Side-chain changes in a minibinder against a Moritella phosphate transport protein

A phenylalanine near the end of a helix was the most distinctive residue of the target site, an aromatic ring among small, polar and positively charged neighbors. The target was the periplasmic component of an ABC-type phosphate transport system from an unclassified Moritella, and the binder was a 74-residue helical miniprotein. Every structure and binding outcome described here was predicted by computation, and none was measured.

Target sequence: MAEIVVVVNPLGPDELTRIQVKKLYLGQAKKLPNGNLAKIYELPKQSRLHKDFHALVTGRTPAQVNAYWSKNVFTGLGQKPEVISSTQLLRRKIARNKNAIGYLDIAEVDDSVKIIYRP

Starting binder sequence: SKKMRQALQAFREFLESLAEAGNAKTYSEAFNIAEEEKKEFVARFGKENAGAFLIVRKQVLDDVEKKLEAKAKQ

Structure prediction before any mutation:
């Protein structure tokens, strides 16, 4: 049974609520609690982890999430989150950026990242 | 321009994703959404660029129509 967790850099915030994470992943908020711009990472939309993360956190299907961000790009209100091809690369990117946020299977978490929310 | 090309690609993805999500179940619904988005495109890039939008709109609506018809026959 896969358990999805939201992770940040060890120097990032200690906790975020589900609503704070949701707002970041829908472009409704851009900053972490420390006032810095968040670097939001996504996994590919075809991945099970992407689908499950959004079902639990944003309440949207992959198509609904893509429609939302595509509208923002079309109107000039934002840029889509950067898609990272694998969970190992995602973990490495988060480990190297104190403002980064992402999600992983808990089995793939190590000390290079910090769990800040468990859906 | 680069920003205009990005916006046109985003429009294609928007309409396709709405059809996939079930927010546009018929060609007429997809067309009406595209007409609303034409207004936003013109507001951002001007009337002189409306032709570029209409070309992409036709391409996307043709693709969406085929997907909607395939679903209706299931």
């Amino acid at each position: 049974m896969a358990e999805i967790v939201v992770v940040v850099n060890p120097l990032g915030p200690d906790e975020l609520t589900r609503i704070q994470v949701k707002k970041l992943y829908l472009g409704q908020a851009k900053k972490l609690p420390n006032g810095n711009l968040a670097k939001i990472y996504e996994l590919p939309k075809q991945s099970r982890l992407h689908k499950d993360f959004h079902a639990l956190v944003t309440g949207r299907t992959p198509a609904q999430v893509n429609a939302y961000w595509s509208k923002n790009v079309f109107t000039g209100l934002g840029q889509k989150p950067e898609v990272i091809s694998s969970t190992q690369l995602l973990r490495r990117k988060i480990a190297r950026n104190k403002n980064a946020i992402g999600y992983l299977d808990i089995a793939e978490v190590d000390d290079s990242v910090k769990i800040i929310y468990r859906p | 321009s680069k920003k205009m090309r990005q916006a046109l690609q985003a429009f294609r993805e928007f309409l396709e994703s709405l059809a996939e999500a079930g927010n546009a179940k018929t060609y007429s619904e997809a067309f009406n959404i595209a007409e609303e988005e034409k207004k936003e495109f013109v507001a951002r890039f001007g009337k002189e660029n409306a032709g570029a939008f209409l070309i992409v709109r036709k391409q996307v609506l043709d693709d969406v129509e085929k997907k909607l018809e395939a679903k209706a026959k299931q």

In the starting model, that phenylalanine, target F74, lay among binder residues A7, A10 and F11 of helix 1, E37 and F41 of helix 2, and F53 of helix 3. Helix 1 continued along the target helix toward its A63. Each candidate was made from, and compared with, the best design up to that point, called the parent sequence. All changes were in the binder.

(1) Q6R scored below the parent sequence. Q6, in helix 1, had only grazed target V73, and with arginine there the complex could not be modelled reliably. So marginal an original contact did not explain the result.

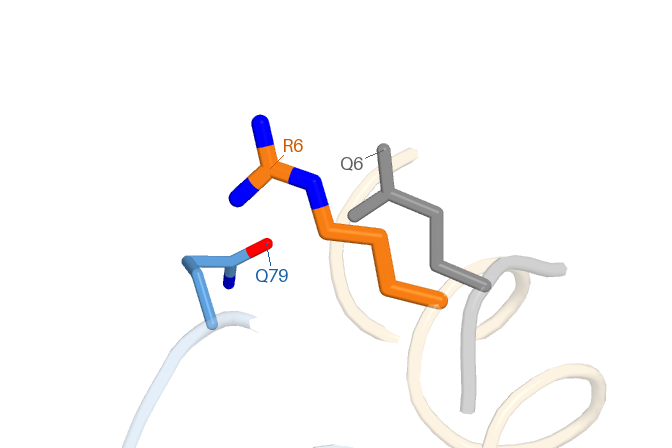
Q6R laid onto the parent's pose near target Q79, with the old side chain in gray, the new one in orange and the target residue in blue. The close-ups each come from a single predicted structure, whose polar contacts are dashed; the description keeps to bonds found in a majority of the models.

(2) F53S was predicted to diminish binding. F53 had reached from helix 3 to rest against target F74, and the serine candidate had no dependable placement. A small polar group probably could not replace the ring, either against the target or among the binder's own helices.

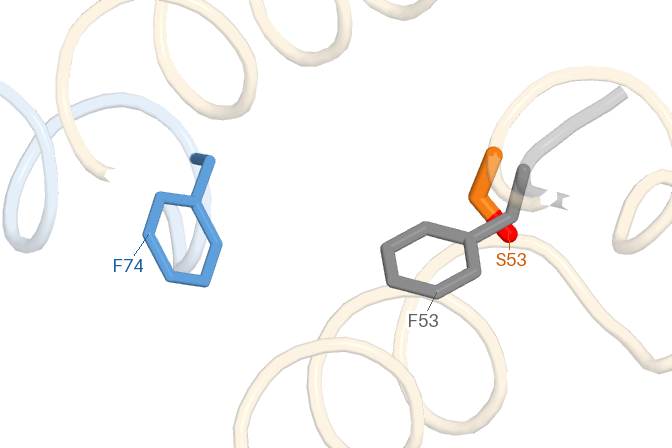
F53S beside target F74.

(3) With E37M, predicted affinity rose sharply, and this candidate became the parent sequence. The helix 2 glutamate had lain against target K71 and F74 and formed a salt bridge with the lysine. Methionine touched the same residues without the charge, while binder R44 lost its hydrogen bond to the target V73 backbone and its packing against T75. A flexible, nonpolar neighbor for the F74 ring was apparently worth more than these interactions.

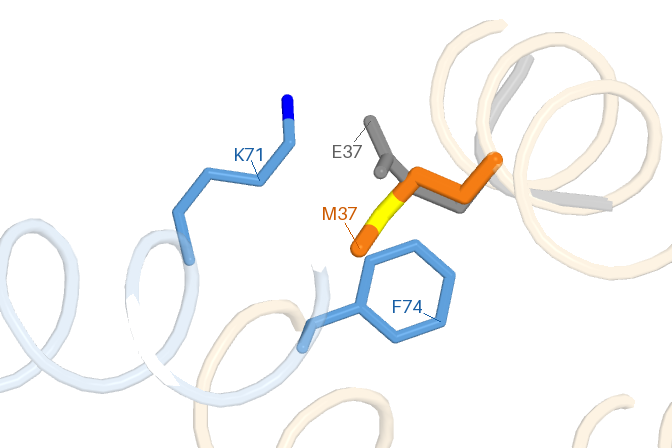
E37M with target K71 and F74.

(4) Q6R, now combined with M37, left predicted affinity about the same and was not kept. Arginine made fuller contact with target V73 than glutamine had, but the parent's salt bridge between binder E40 and target K71 disappeared. The contrast with candidate 1 suggested that the effect of this change depended on the rest of the interface.

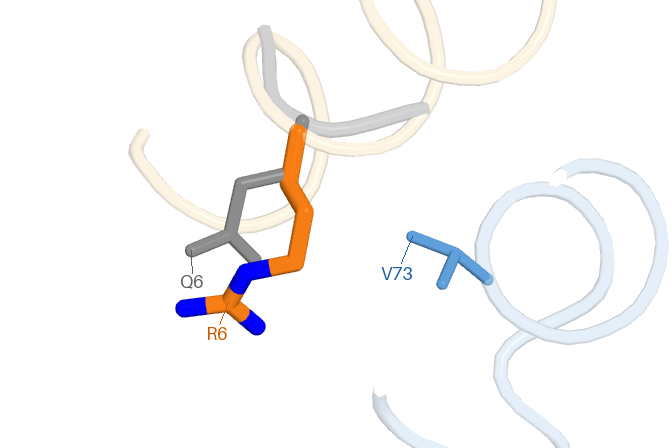
Q6R beside target V73.

(5) A10G and F14Y together were expected to enhance affinity, and both were carried forward. In helix 1, glycine only skimmed target S70, V73 and F74, whereas alanine had sat against V73 and F74. Tyrosine covered target A67, S70 and K71, as phenylalanine had. Binder R44 gained a hydrogen bond to the target T75 backbone, while binder E40 lost its salt bridge to target K71 and binder F53 its contact with F74. A hydroxyl-bearing ring may have suited this partly polar patch, but neither change was tested alone.

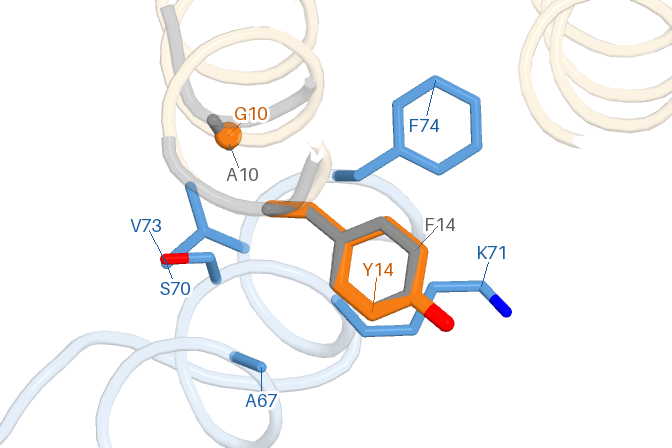
A10G and F14Y with target A67, S70, K71, V73 and F74.

(6) The predicted effect of F41E was strongly negative. F41, in helix 2, had pressed against target F74, and no trustworthy complex emerged with glutamate. Burying a charge beside an aromatic ring would strip it of water, a likely cost consistent with candidate 3.

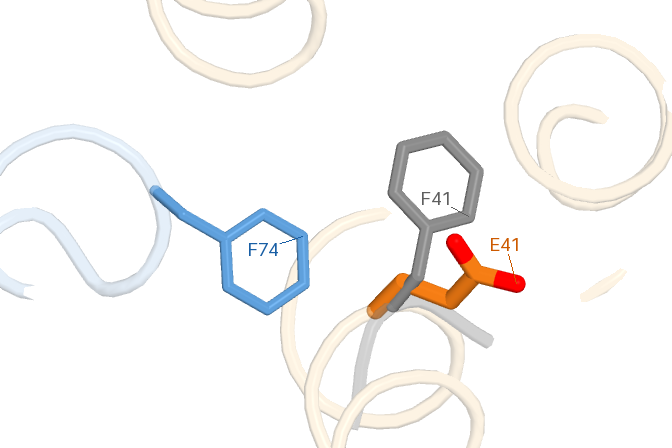
F41E beside target F74.

(7) F41M with R44K scored far below the parent sequence. Methionine still met target F74, but lysine, also in helix 2, bonded to the target backbone only at T75, where arginine had reached F74 as well. Binder S17 lost its hydrogen bond and packing with target N66, although binder A21 gained contact with target Q64. The missing aromatic ring, the loss of arginine's broad hydrogen-bonding group, or both could have been responsible.

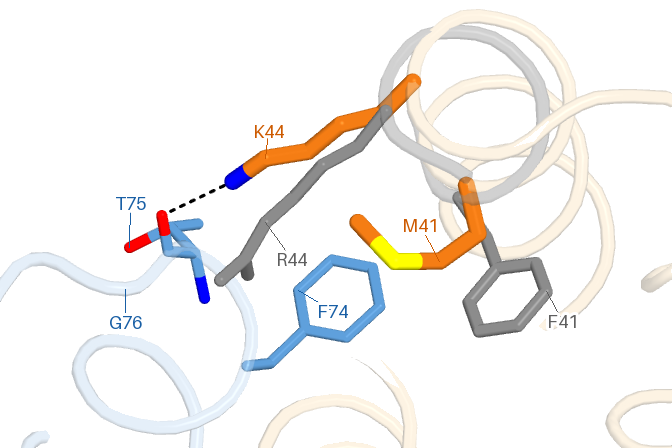
F41M and R44K with target F74, T75 and G76.

(8) G10A with F41Y was expected to reduce affinity. Alanine sat more closely than glycine against target S70, V73 and F74, and tyrosine kept the contact of position 41 with F74. Binder E40 and F53 regained the interactions lost in candidate 5, but binder A7 parted from F74 and R44 lost its bond to the target T75 backbone. Restoring contacts thus did not guarantee a gain, and the two changes could not be judged separately.

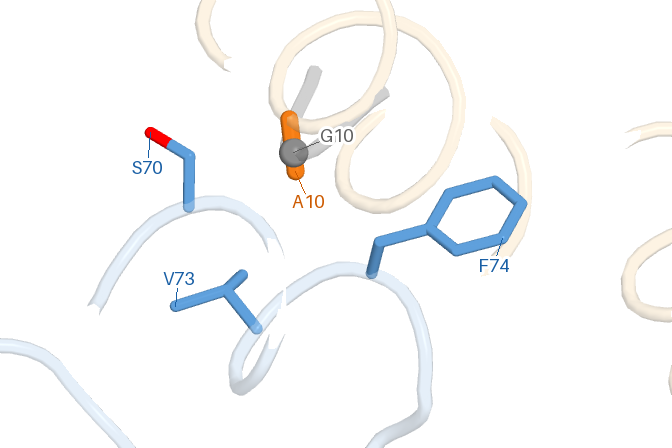
G10A with target S70, V73 and F74.

(9) Predicted affinity fell steeply with E13R. The helix 1 glutamate had formed a salt bridge with K80 in a target loop, and the arginine candidate could not be positioned with any certainty. Reversing the charge presumably turned attraction into repulsion.

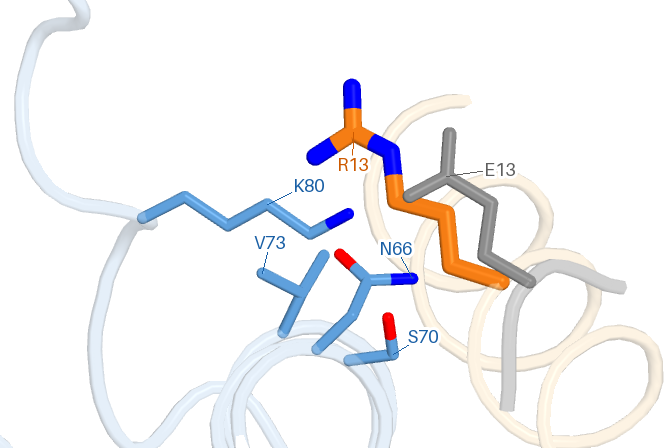
E13R laid onto the parent's pose, with target N66, S70, V73 and K80.

(10) S17V was predicted to diminish binding greatly. S17, in helix 1, had nestled against target N66 and A67 and hydrogen-bonded to N66. With valine, the binding arrangement was unresolved. Valine lacked the hydroxyl for that bond, and its branched shape may also have crowded the closely apposed helices.

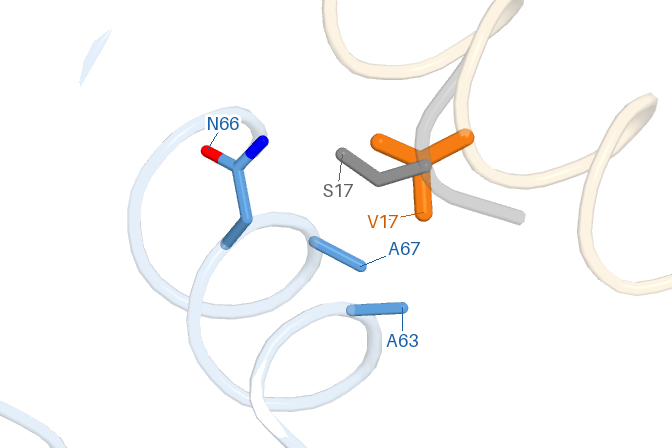
S17V with target A63, N66 and A67.

(11) A7G had a negative predicted effect. The helix 1 alanine had rested on target F74, whereas glycine made only glancing contact with V73 and F74. Farther along the helix, binder A21 lost touch with target A63. The methyl group probably filled a small space beside the ring and may have steadied the helix.

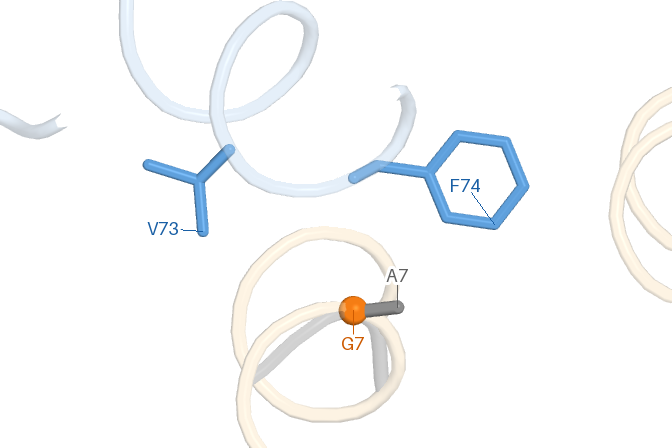
A7G with target V73 and F74.

(12) G10H with F41I was expected to reduce affinity severely. G10 had lightly brushed target S70, V73 and F74, and F41 had lain against F74, but the new pair yielded no credible complex. Histidine may have been too bulky, or isoleucine a poor substitute for a flat ring; this candidate could not distinguish the two.

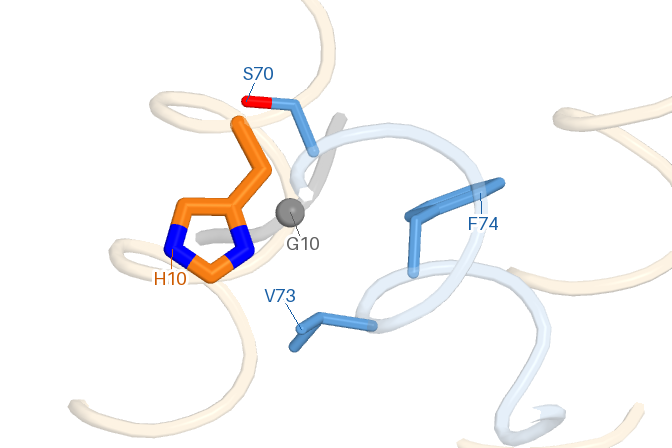
G10H with target S70, V73 and F74.

(13) N23E was predicted to boost binding and joined the parent sequence. In the loop after helix 1, asparagine had scarcely reached target Q64, while glutamate formed a hydrogen bond with it. The longer side chain plausibly brought an acceptor within range at this polar edge of the site.

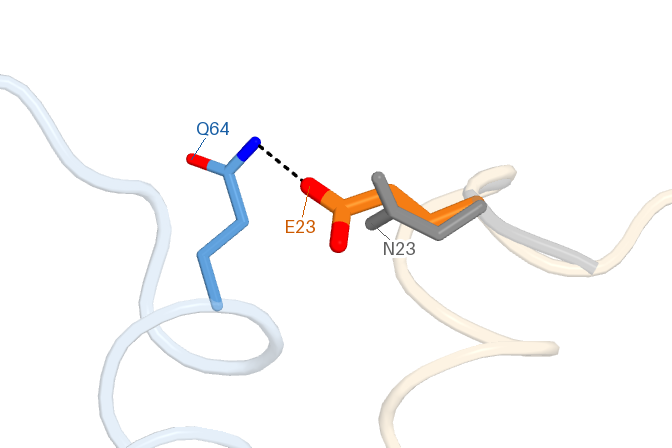
N23E beside target Q64.

(14) R44D scored below the new parent sequence. Arginine had hydrogen-bonded to the backbone of target F74 and T75, and aspartate made no lasting contact. Carbonyl groups exposed at the end of a helix suit a long, positively charged donor, which probably explained why a short acid could not stand in.

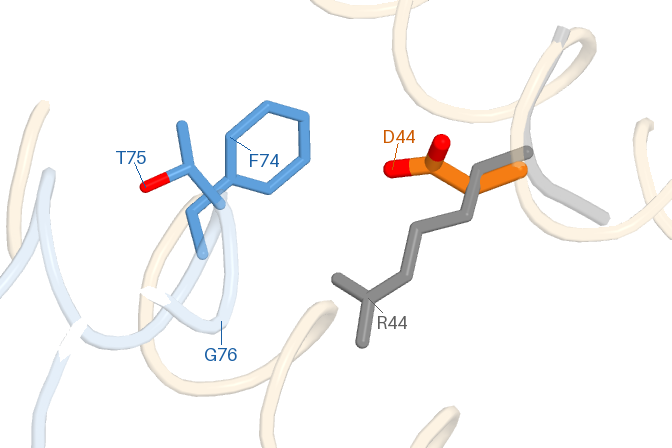
R44D with target F74, T75 and G76.

(15) For M37R, the predicted effect was heavily negative. Methionine had bordered target F74, and arginine left the binder without a well-defined position. A positive charge was likely unwelcome beside both the ring and target K71. Methionine had now scored far above a residue of each charge at this position.

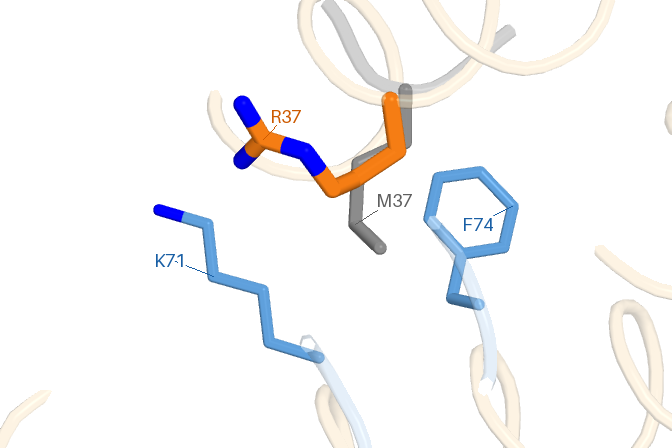
M37R with target K71 and F74.

(16) F11H caused a large fall in predicted affinity. The helix 1 phenylalanine had leaned on target F74, and the histidine model was too uncertain to assign contacts. A smaller, more polar ring seemed insufficient, suggesting that hydrophobicity mattered beyond aromatic character.

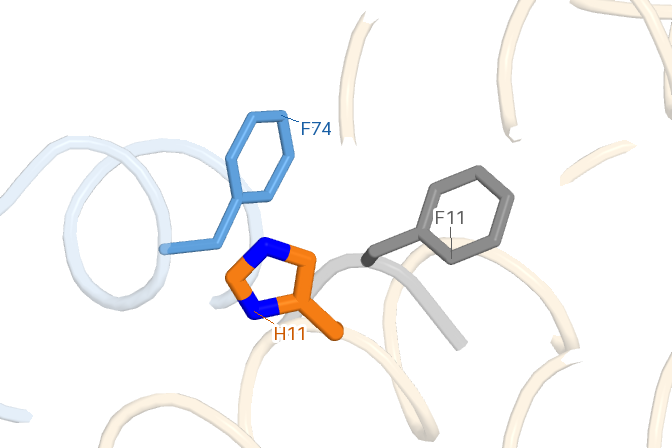
F11H beside target F74.

(17) A7Q scored far below the parent sequence. Alanine had fitted against target F74, while glutamine gave no convincing bound arrangement. Together with A7G, this pointed to a tight space that suited a methyl group better than either a vacancy or a longer polar chain.

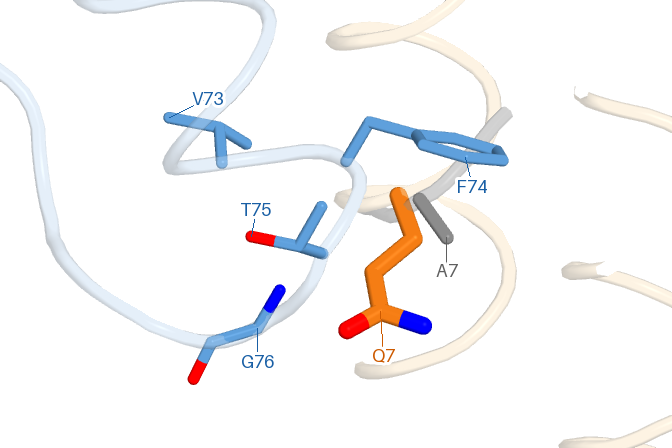
A7Q with target V73, F74, T75 and G76.

The best design overall was candidate 13, which carried A10G, F14Y, N23E and E37M. It scored far above the starting design, and its interface was predicted with confidence.

Final binder sequence: SKKMRQALQGFREYLESLAEAGEAKTYSEAFNIAEEMKKEFVARFGKENAGAFLIVRKQVLDDVEKKLEAKAKQ

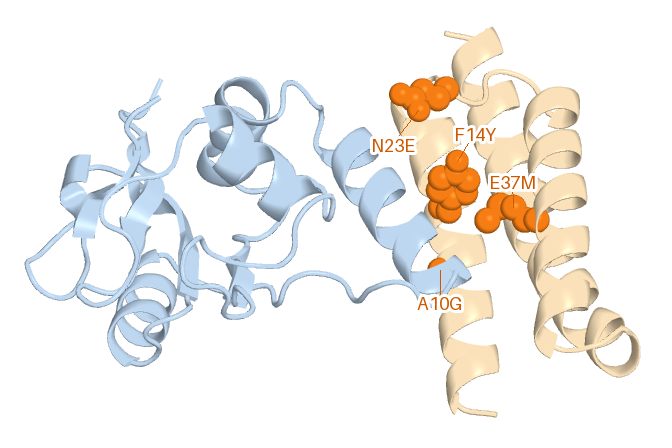
The whole final complex, with the target in pale blue, the binder in pale orange and the side chains that differ from the start as orange spheres.

Above all, the predictions favored a close, nonpolar enclosure for target F74, built from a small alanine at binder position 7, phenylalanines at 11 and 41, and methionine at 37. Phenylalanine was also preferred to serine at 53, although its target contact did not persist. Glycine at 10 and tyrosine at 14 were favored as a pair, with the tyrosine spread over target A67, S70 and K71.

Around this center, the predictions favored matched polar partners: an acid at binder position 13 for target K80, a small hydroxyl side chain at 17 for N66, glutamate at 23 for Q64, and arginine at 44 for the backbone of F74 and T75. They argued against charged or polar replacements in the F74 enclosure, shrinking or lengthening the side chain at 7, a branched nonpolar residue at 17, and charge reversal at 13 or 44.